Scientist: The site on TnpB, an IS66 family insertion sequence accessory protein from Sutterella, mixes greasy side chains, charges and exposed backbone. How does a nanobody cover the grease while satisfying the polar groups?

The target is: MKLDFGDRRITIVLAPVDMRYGYAALSRFAQERLFIDPDGGGDVVVFVGKHRKTAKVIWSDVCGGWLLYRRLHQQKFARFMAKLESQTVLNFTADEVISFLDGKSKTG

The starting nanobody is: QVQLVESGGGLVQPGGRLRLSCAASGFTDSINFMQWYRQSPGTERELVAAIQVGSGRGDYGDSVKGRFTISRDNAKTTVYLEMNSLKPEDTATYYCSALTDDGQYWGRGTQVTVSS

Computed backbone of the complex, before any changes:
């Protein structure tokens, strides 16, 4: 299966969330904590579990909401570093997110 | 030591302007988002604006869209909230927050009062 997020903006949430949450609870977190509405169709929100072995991705299209759950067998998802002090602004492409969900390291 | 220090609050007339600053220091974990919250007495603390550190994208609550702008200074670890067209209902204590991979951190707050 190949994921295609189109022109949607991609947000990766590193803050711990309860990975038992379904679409509704994850969407509420994004709306309440980030002002990002996955139901709007313009955003993909990636949540990474505390131990970086699980991830959930939510987005929507005209027909409804999607929740993708990914669990790695032995590897952990790559650790993202977002640096406030850095002059480097990291933007995430769909290909980078897809590579991340496959457990691959982001080459920086 | 992780530290968030707000400044720039004060008393302004309706229609006035203020710029709040939040200086972040001591963070070794990833800061995913910087946020501004506000709280009036007797109410719950509410999110006002958030900025994604990686992309620089800012997002806002409906009551402040078009009036407030969240930004950051690439040369310093400072996040700003530019507040224009201030209304009496914007009166609150404003808190800076950092949402990190280790959880959420808070500043001590700065008071904004909009009154004649």
């Amino acid at each position: 299966m190949k994921l295609d997020f189109g022109d949607r903006r991609i947000t990766i949430v590193l803050a711990p969330v309860d990975m038992r949450y379904g679409y509704a609870a994850l969407s509420r977190f994004a709306q309440e904590r980030l002002f990002i509405d996955p139901d709007g169709g313009g955003d993909v929100v990636v949540f990474v579990g505390k131990h970086r072995k699980t991830a959930k991705v939510i987005w929507s299209d005209v027909c409804g909401g999607w929740l993708l759950y990914r669990r790695l067998h032995q590897q952990k998802f790559a650790r993202f570093m977002a640096k406030l002090e850095s002059q480097t602004v990291l933007n995430f492409t769909a290909d980078e997110v897809i590579s991340f969900l496959d457990g691959k390291s982001k080459t920086g | 030591q992780v530290q968030l220090v707000e400044s720039g609050g004060g008393l302004v007339q309706p229609g006035g302007r203020l710029r709040l600053s939040c200086a972040a220091s001591g963070f070794t974990d990833s800061i995913n988002f910087m946020q501004w919250y506000r709280q009036s007495p007797g109410t719950e603390r509410e999110l006002v604006a958030a900025i994604q550190v990686g992309s620089g994208r800012g997002d806002y609550g409906d009551s402040v869209k078009g009036r407030f702008t969240i930004s950051r200074d690439n040369a310093k670890t400072t996040v700003y909230l530019e507040m224009n067209s201030l209304k009496p209902e914007d009166t609150a204590t404003y808190y800076c927050s950092a949402l990190t991979d280790d959880g959420q951190y808070w500043g001590r707050g700065t008071q904004v009062t909009v009154s004649s």

Colleague: Structures and outcomes here are all computed, with no lab measurement. Numbering runs sequentially along each chain, without an antibody scheme. Mutations are the binder's, and each trial is compared with the current lead.

Scientist: If I introduce R57D+Q104E, does predicted binding go down?

Colleague: Yes, sharply, and no reliable pose emerges. In CDR2, Arg57 normally salt-bridges target Asp43 and lies against Arg9 and Ile36. In CDR3, Gln104 hydrogen-bonds target Arg33. An acid facing Asp43 could be repelled, but this pair cannot assign blame.

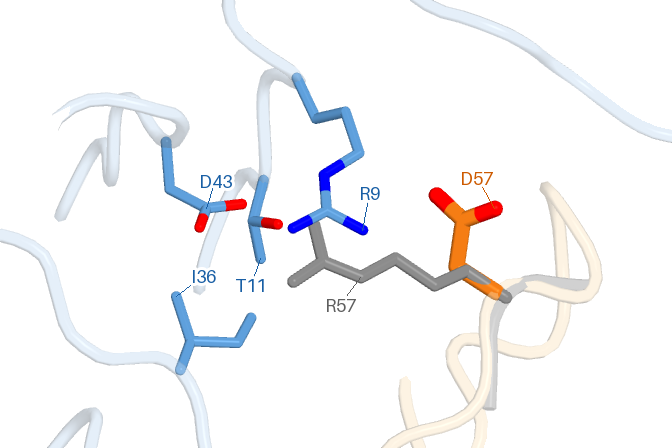
R57D overlaid on the earlier pose near target Arg9, Ile36 and Asp43, with the old side chain gray, the new orange and target residues blue. Here and below, any dashes link polar atoms that lie close in one sampled model; the discussion ignores those that don't recur across predictions.

Scientist: Is the predicted effect of D29S+S30I+D101N positive, negative or null?

Colleague: Strongly positive, so this becomes the current lead. In CDR1, position 30 trades a hydrogen bond to target Phe80's backbone for contact with Leu14, which position 101 in CDR3 still touches. Position 29 has no steady partner either way. Binder Val53 and Arg72 lose their hold on target Leu84. Added hydrophobic contact or shedding two acids may help, but neither is isolated.

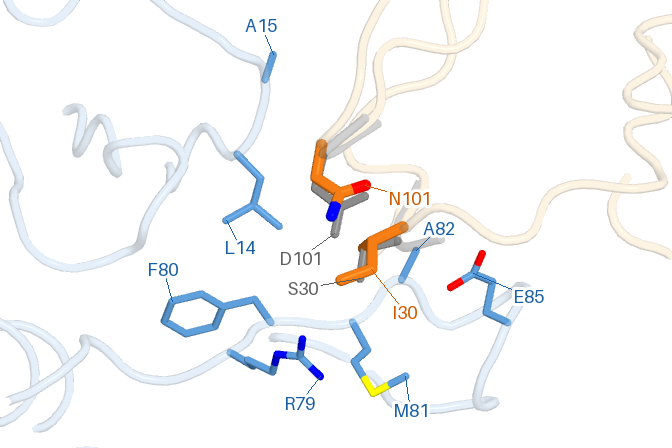
S30I and D101N near target Leu14, Phe80 and Glu85.

Scientist: How would you describe the impact of R57D alone?

Colleague: Very negative, the predictions say, again without a dependable pose. This charge reversal is enough by itself, probably because it turns the attraction to target Asp43 into repulsion.

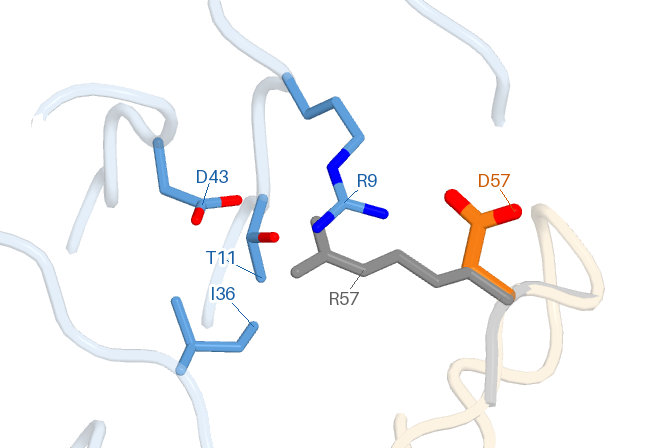
R57D overlaid on the earlier pose near target Arg9 and Asp43.

Scientist: Against the current lead, does V53N improve predicted binding?

Colleague: No, it declines. Val53 in CDR2 has no steady partner in this lead, and asparagine only grazes target Gln87, while binder Phe33 loses target Val13. The cost may be indirect.

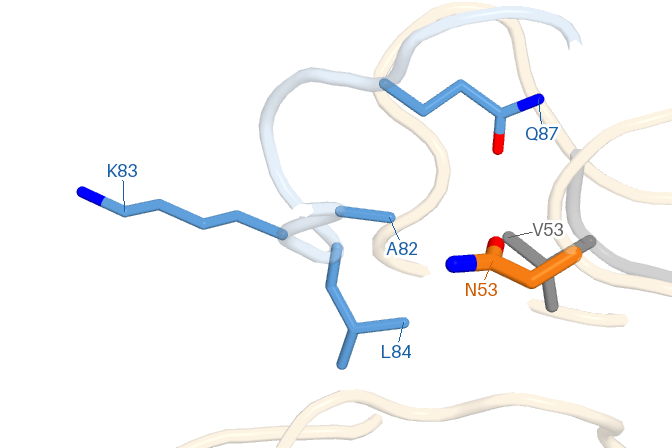
V53N near target Leu84 and Gln87.

Scientist: With S29N+G54R, does modelled binding drop?

Colleague: Yes, steeply. Position 29 stays unengaged. Gly54 in CDR2 only brushes target Val89 and Leu90, whereas arginine rests on Leu90 and hydrogen-bonds Leu84's backbone. New contacts need not mean a better design.

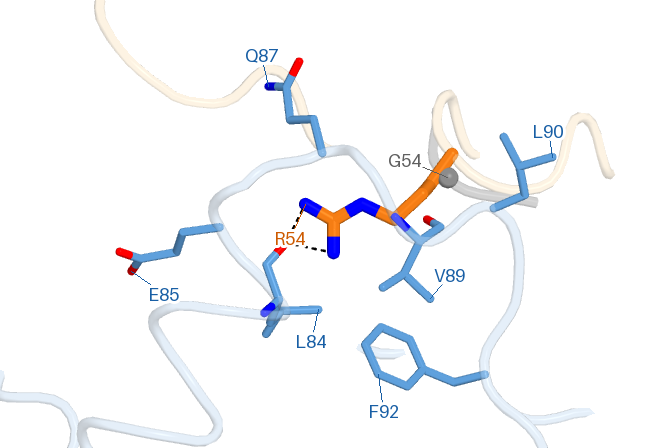
G54R near target Leu84, Val89 and Leu90.

Scientist: Is S29K+Q35Y+Q52L predicted to be positive, negative or null?

Colleague: Heavily negative, with no convincing pose. Ser29 has no regular partner, but Gln35 in CDR1 hydrogen-bonds target Arg33's backbone, and Gln52 in CDR2 hydrogen-bonds target Thr11. Leucine cannot make that bond and tyrosine is bulkier, though any of the three could be responsible.

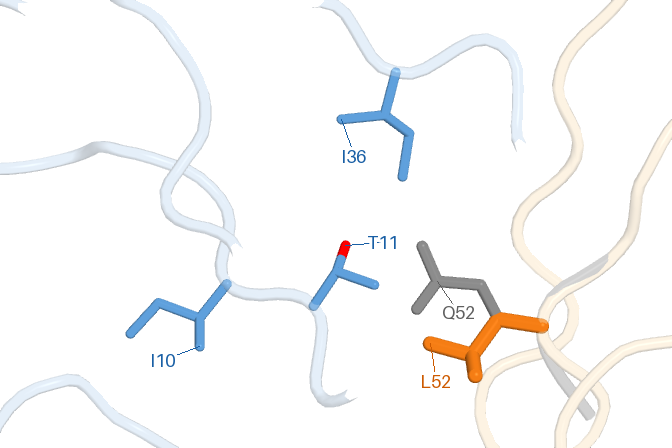
Q52L overlaid on the earlier pose near target Ile10, Thr11 and Ile36.

Scientist: What impact does G54R have by itself?

Colleague: A large negative one, in the predictions. Arginine now contacts target Leu84 and Phe92 and hydrogen-bonds Leu90's backbone, but framework Leu47 loses target Leu34. Perhaps a long, charged side chain among these hydrophobic residues shifts the whole fit.

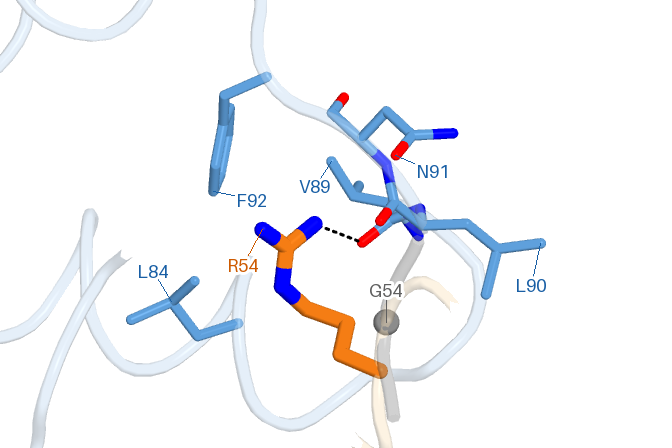
G54R near target Leu84, Leu90 and Phe92.

Scientist: Does N32F improve on the current lead?

Colleague: No, predicted binding falls far, and the pose becomes uncertain. Asn32 in CDR1 hydrogen-bonds the backbone of target Ile12 and Leu14. A phenyl ring cannot, which may leave those polar groups unsatisfied.

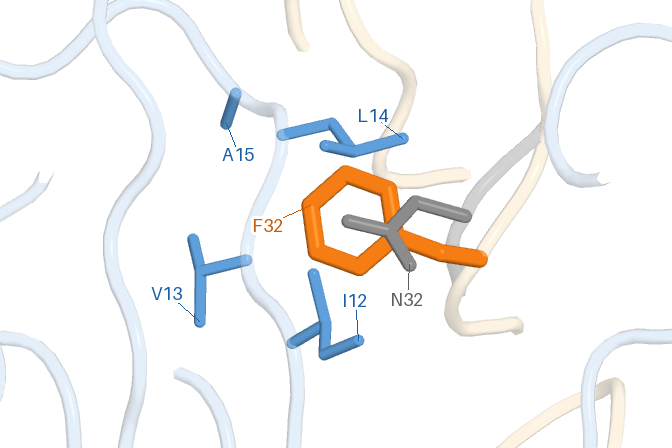
N32F near target Ile12, Val13 and Leu14.

Scientist: If I introduce L99E, is binding expected to go down?

Colleague: Yes, a long way, with no trustworthy pose. Leu99 in CDR3 sits against target Ala15. Burying a carboxylate beside that methyl group would probably be costly.

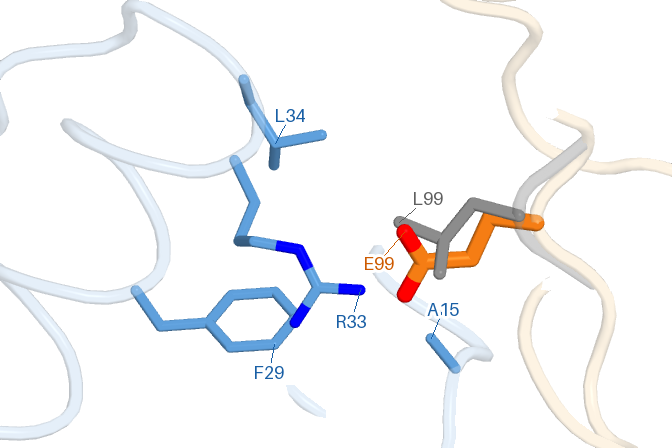
L99E overlaid on the earlier pose near target Ala15, Phe29 and Arg33.

Scientist: Is the computed effect of S29K+N32W+D102L positive, negative or null?

Colleague: Strongly negative, and the binder cannot be placed reliably. Ser29 has no steady partner, and Asp102 in CDR3 only skims target Pro16. Losing Asn32's backbone bonds would fit the phenylalanine result, but tryptophan is not tested alone.

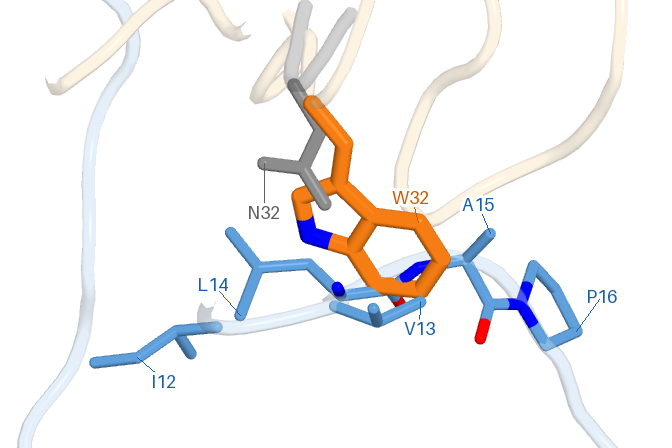
N32W overlaid on the earlier pose near target Ile12, Leu14 and Pro16.

Scientist: How would you describe the impact of A50S?

Colleague: Positive, by prediction, and it joins the current lead. Alanine at this CDR2 position grazes target Arg33 and Leu34, and serine grazes only Leu34. The contacts don't explain the gain.

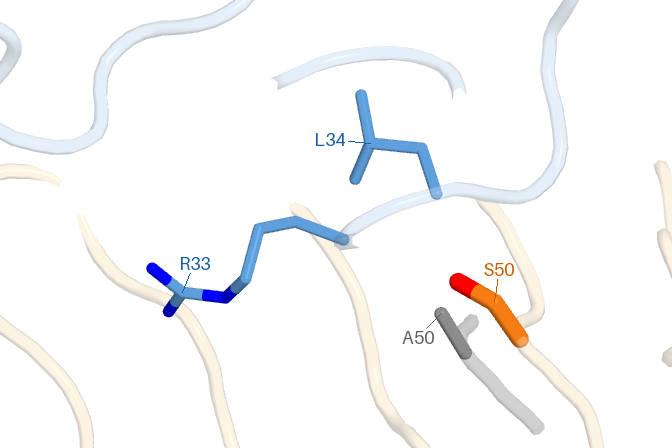
A50S near target Arg33 and Leu34.

Scientist: Does the F33W+N101I version have better predicted binding?

Colleague: No, much worse. Tryptophan keeps the contacts of CDR1's Phe33 with target Thr11, Val13 and Leu34, adding Ile12. Ile101 retains target Leu14, adding a backbone bond to it and contact with Lys50. However, binder Ile30 loses target Leu14 and binder Arg57 loses target Ile36. Either mutation might be displacing its neighbors.

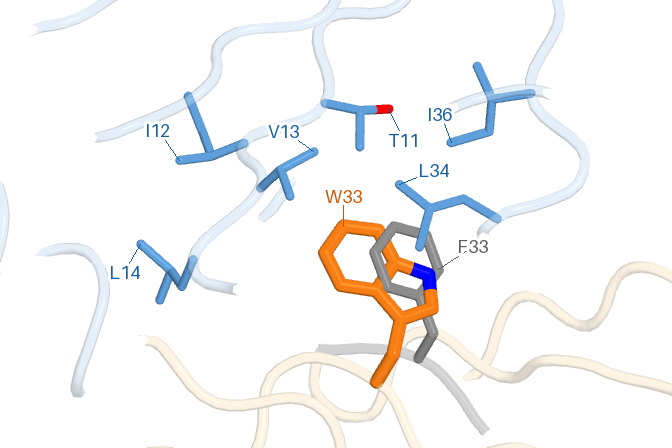
F33W near target Thr11, Ile12, Val13 and Leu34.

Scientist: With T100M, does predicted binding go down?

Colleague: No, it holds about steady, and the lead keeps threonine. Either side chain at this CDR3 position only skirts target Leu14, Ala15 and Pro16. Binder Phe27 and Ile30 pick up target Thr88 and Val89, respectively, without evident benefit.

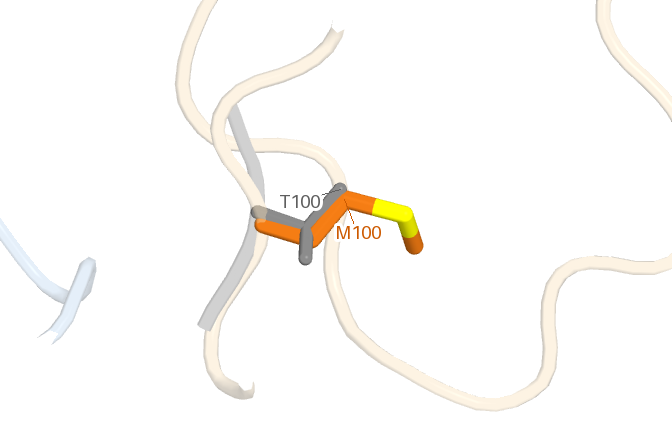
T100M, with no target residue close enough to be drawn.

Scientist: Is S29F+S50F+N101L positive, negative or null for modelled affinity?

Colleague: Very negative. Position 29 loses a faint touch on target Thr88, Phe50 presses on target Leu34 and Phe35, and position 101 leaves target Leu14 for target Arg52. Binder Gln52 loses target Thr11, which bonds to binder Arg57 instead, and binder Ile30 loses target Leu14. Crowding at position 50 is plausible but unproven.

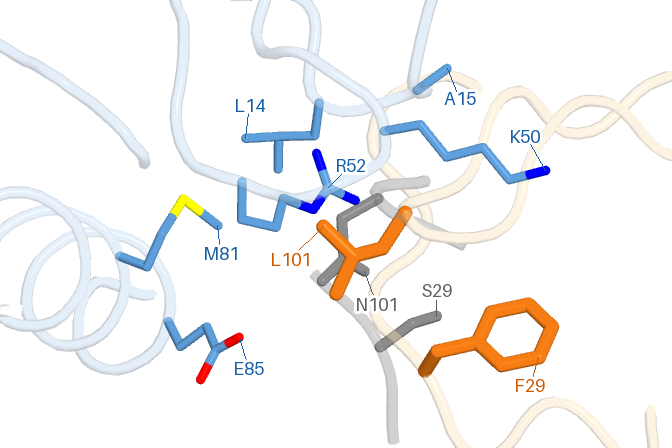
N101L and S29F, with target Leu14, Lys50, Arg52 and Glu85.

Scientist: How would you describe the impact of N32P?

Colleague: Negative, according to the predictions. Proline touches target Leu90 but gives up the backbone bonds to Ile12 and Leu14, and binder Ile30 loses target Leu14 and Glu85. Every replacement tried here removes asparagine's amide, suggesting that this group matters.

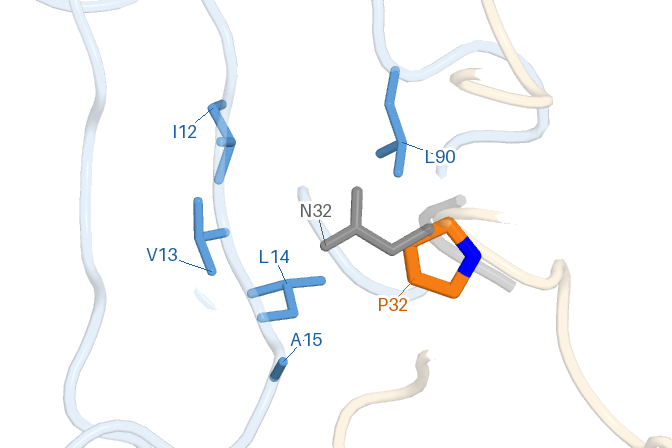
N32P near target Ile12, Leu14 and Leu90.

Scientist: Compared with the current lead, does I30V+Q104Y improve predicted binding?

Colleague: Yes, and both are kept. Val30 gives up target Leu14, retains Glu85 and Leu90, and contacts Gln87 and Val89. Position 104 swaps its hydrogen bond to target Arg33 for one to Pro16's backbone, with the ring against Ala15, Pro16 and Arg33. Binder Tyr37, Asn32 and Asn101 gain hydrogen bonds to target Arg33, Ala15's backbone and Glu85, respectively. The credit cannot be divided between the mutations.

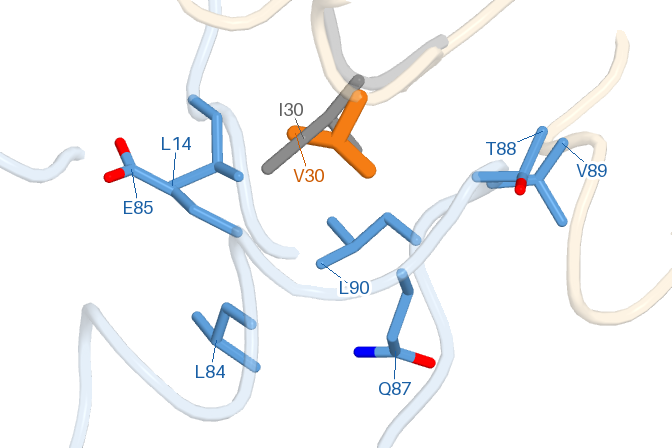
I30V near target Glu85, Gln87, Val89 and Leu90.

Scientist: Which design comes out best overall?

Colleague: That one, carrying D29S+S30V+A50S+D101N+Q104Y. It is predicted to bind far better than the start, with a confidently modelled interface.

Its sequence is: QVQLVESGGGLVQPGGRLRLSCAASGFTSVINFMQWYRQSPGTERELVASIQVGSGRGDYGDSVKGRFTISRDNAKTTVYLEMNSLKPEDTATYYCSALTNDGYYWGRGTQVTVSS

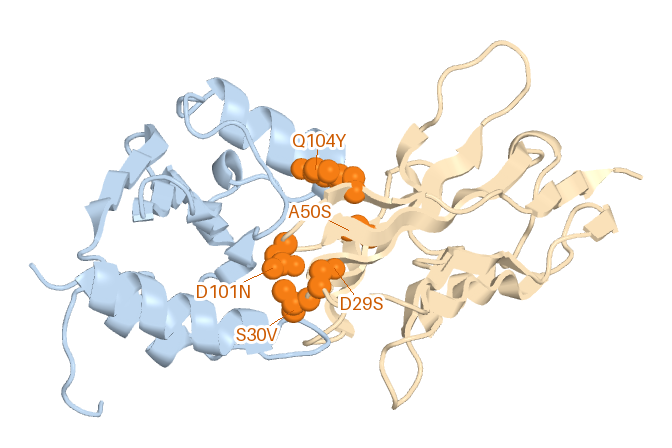
The final complex, with the target pale blue, the binder pale orange and side chains that differ from the start as orange spheres.

Scientist: So what does this target want from a binder?

Colleague: The predictions favor a small amide at binder position 32 for the backbone of target Ile12, Leu14 and Ala15, arginine at 57 for target Asp43, and a hydrophobic side chain at 99 for target Ala15. They also favor serine over alanine at 50, for unclear reasons.

Less directly, they support binder Val30 and Ile31 along the target's Glu85 to Leu90 stretch, Phe33 and Leu47 on target Leu34, Gln35 and Gln52 as hydrogen-bond partners, and Asn101 and Tyr104 in CDR3. They disfavor acids at 57 or 99, aromatics or proline at 32, asparagine at 53 and arginine at 54. Extra bulk is suspect wherever it displaces existing contacts.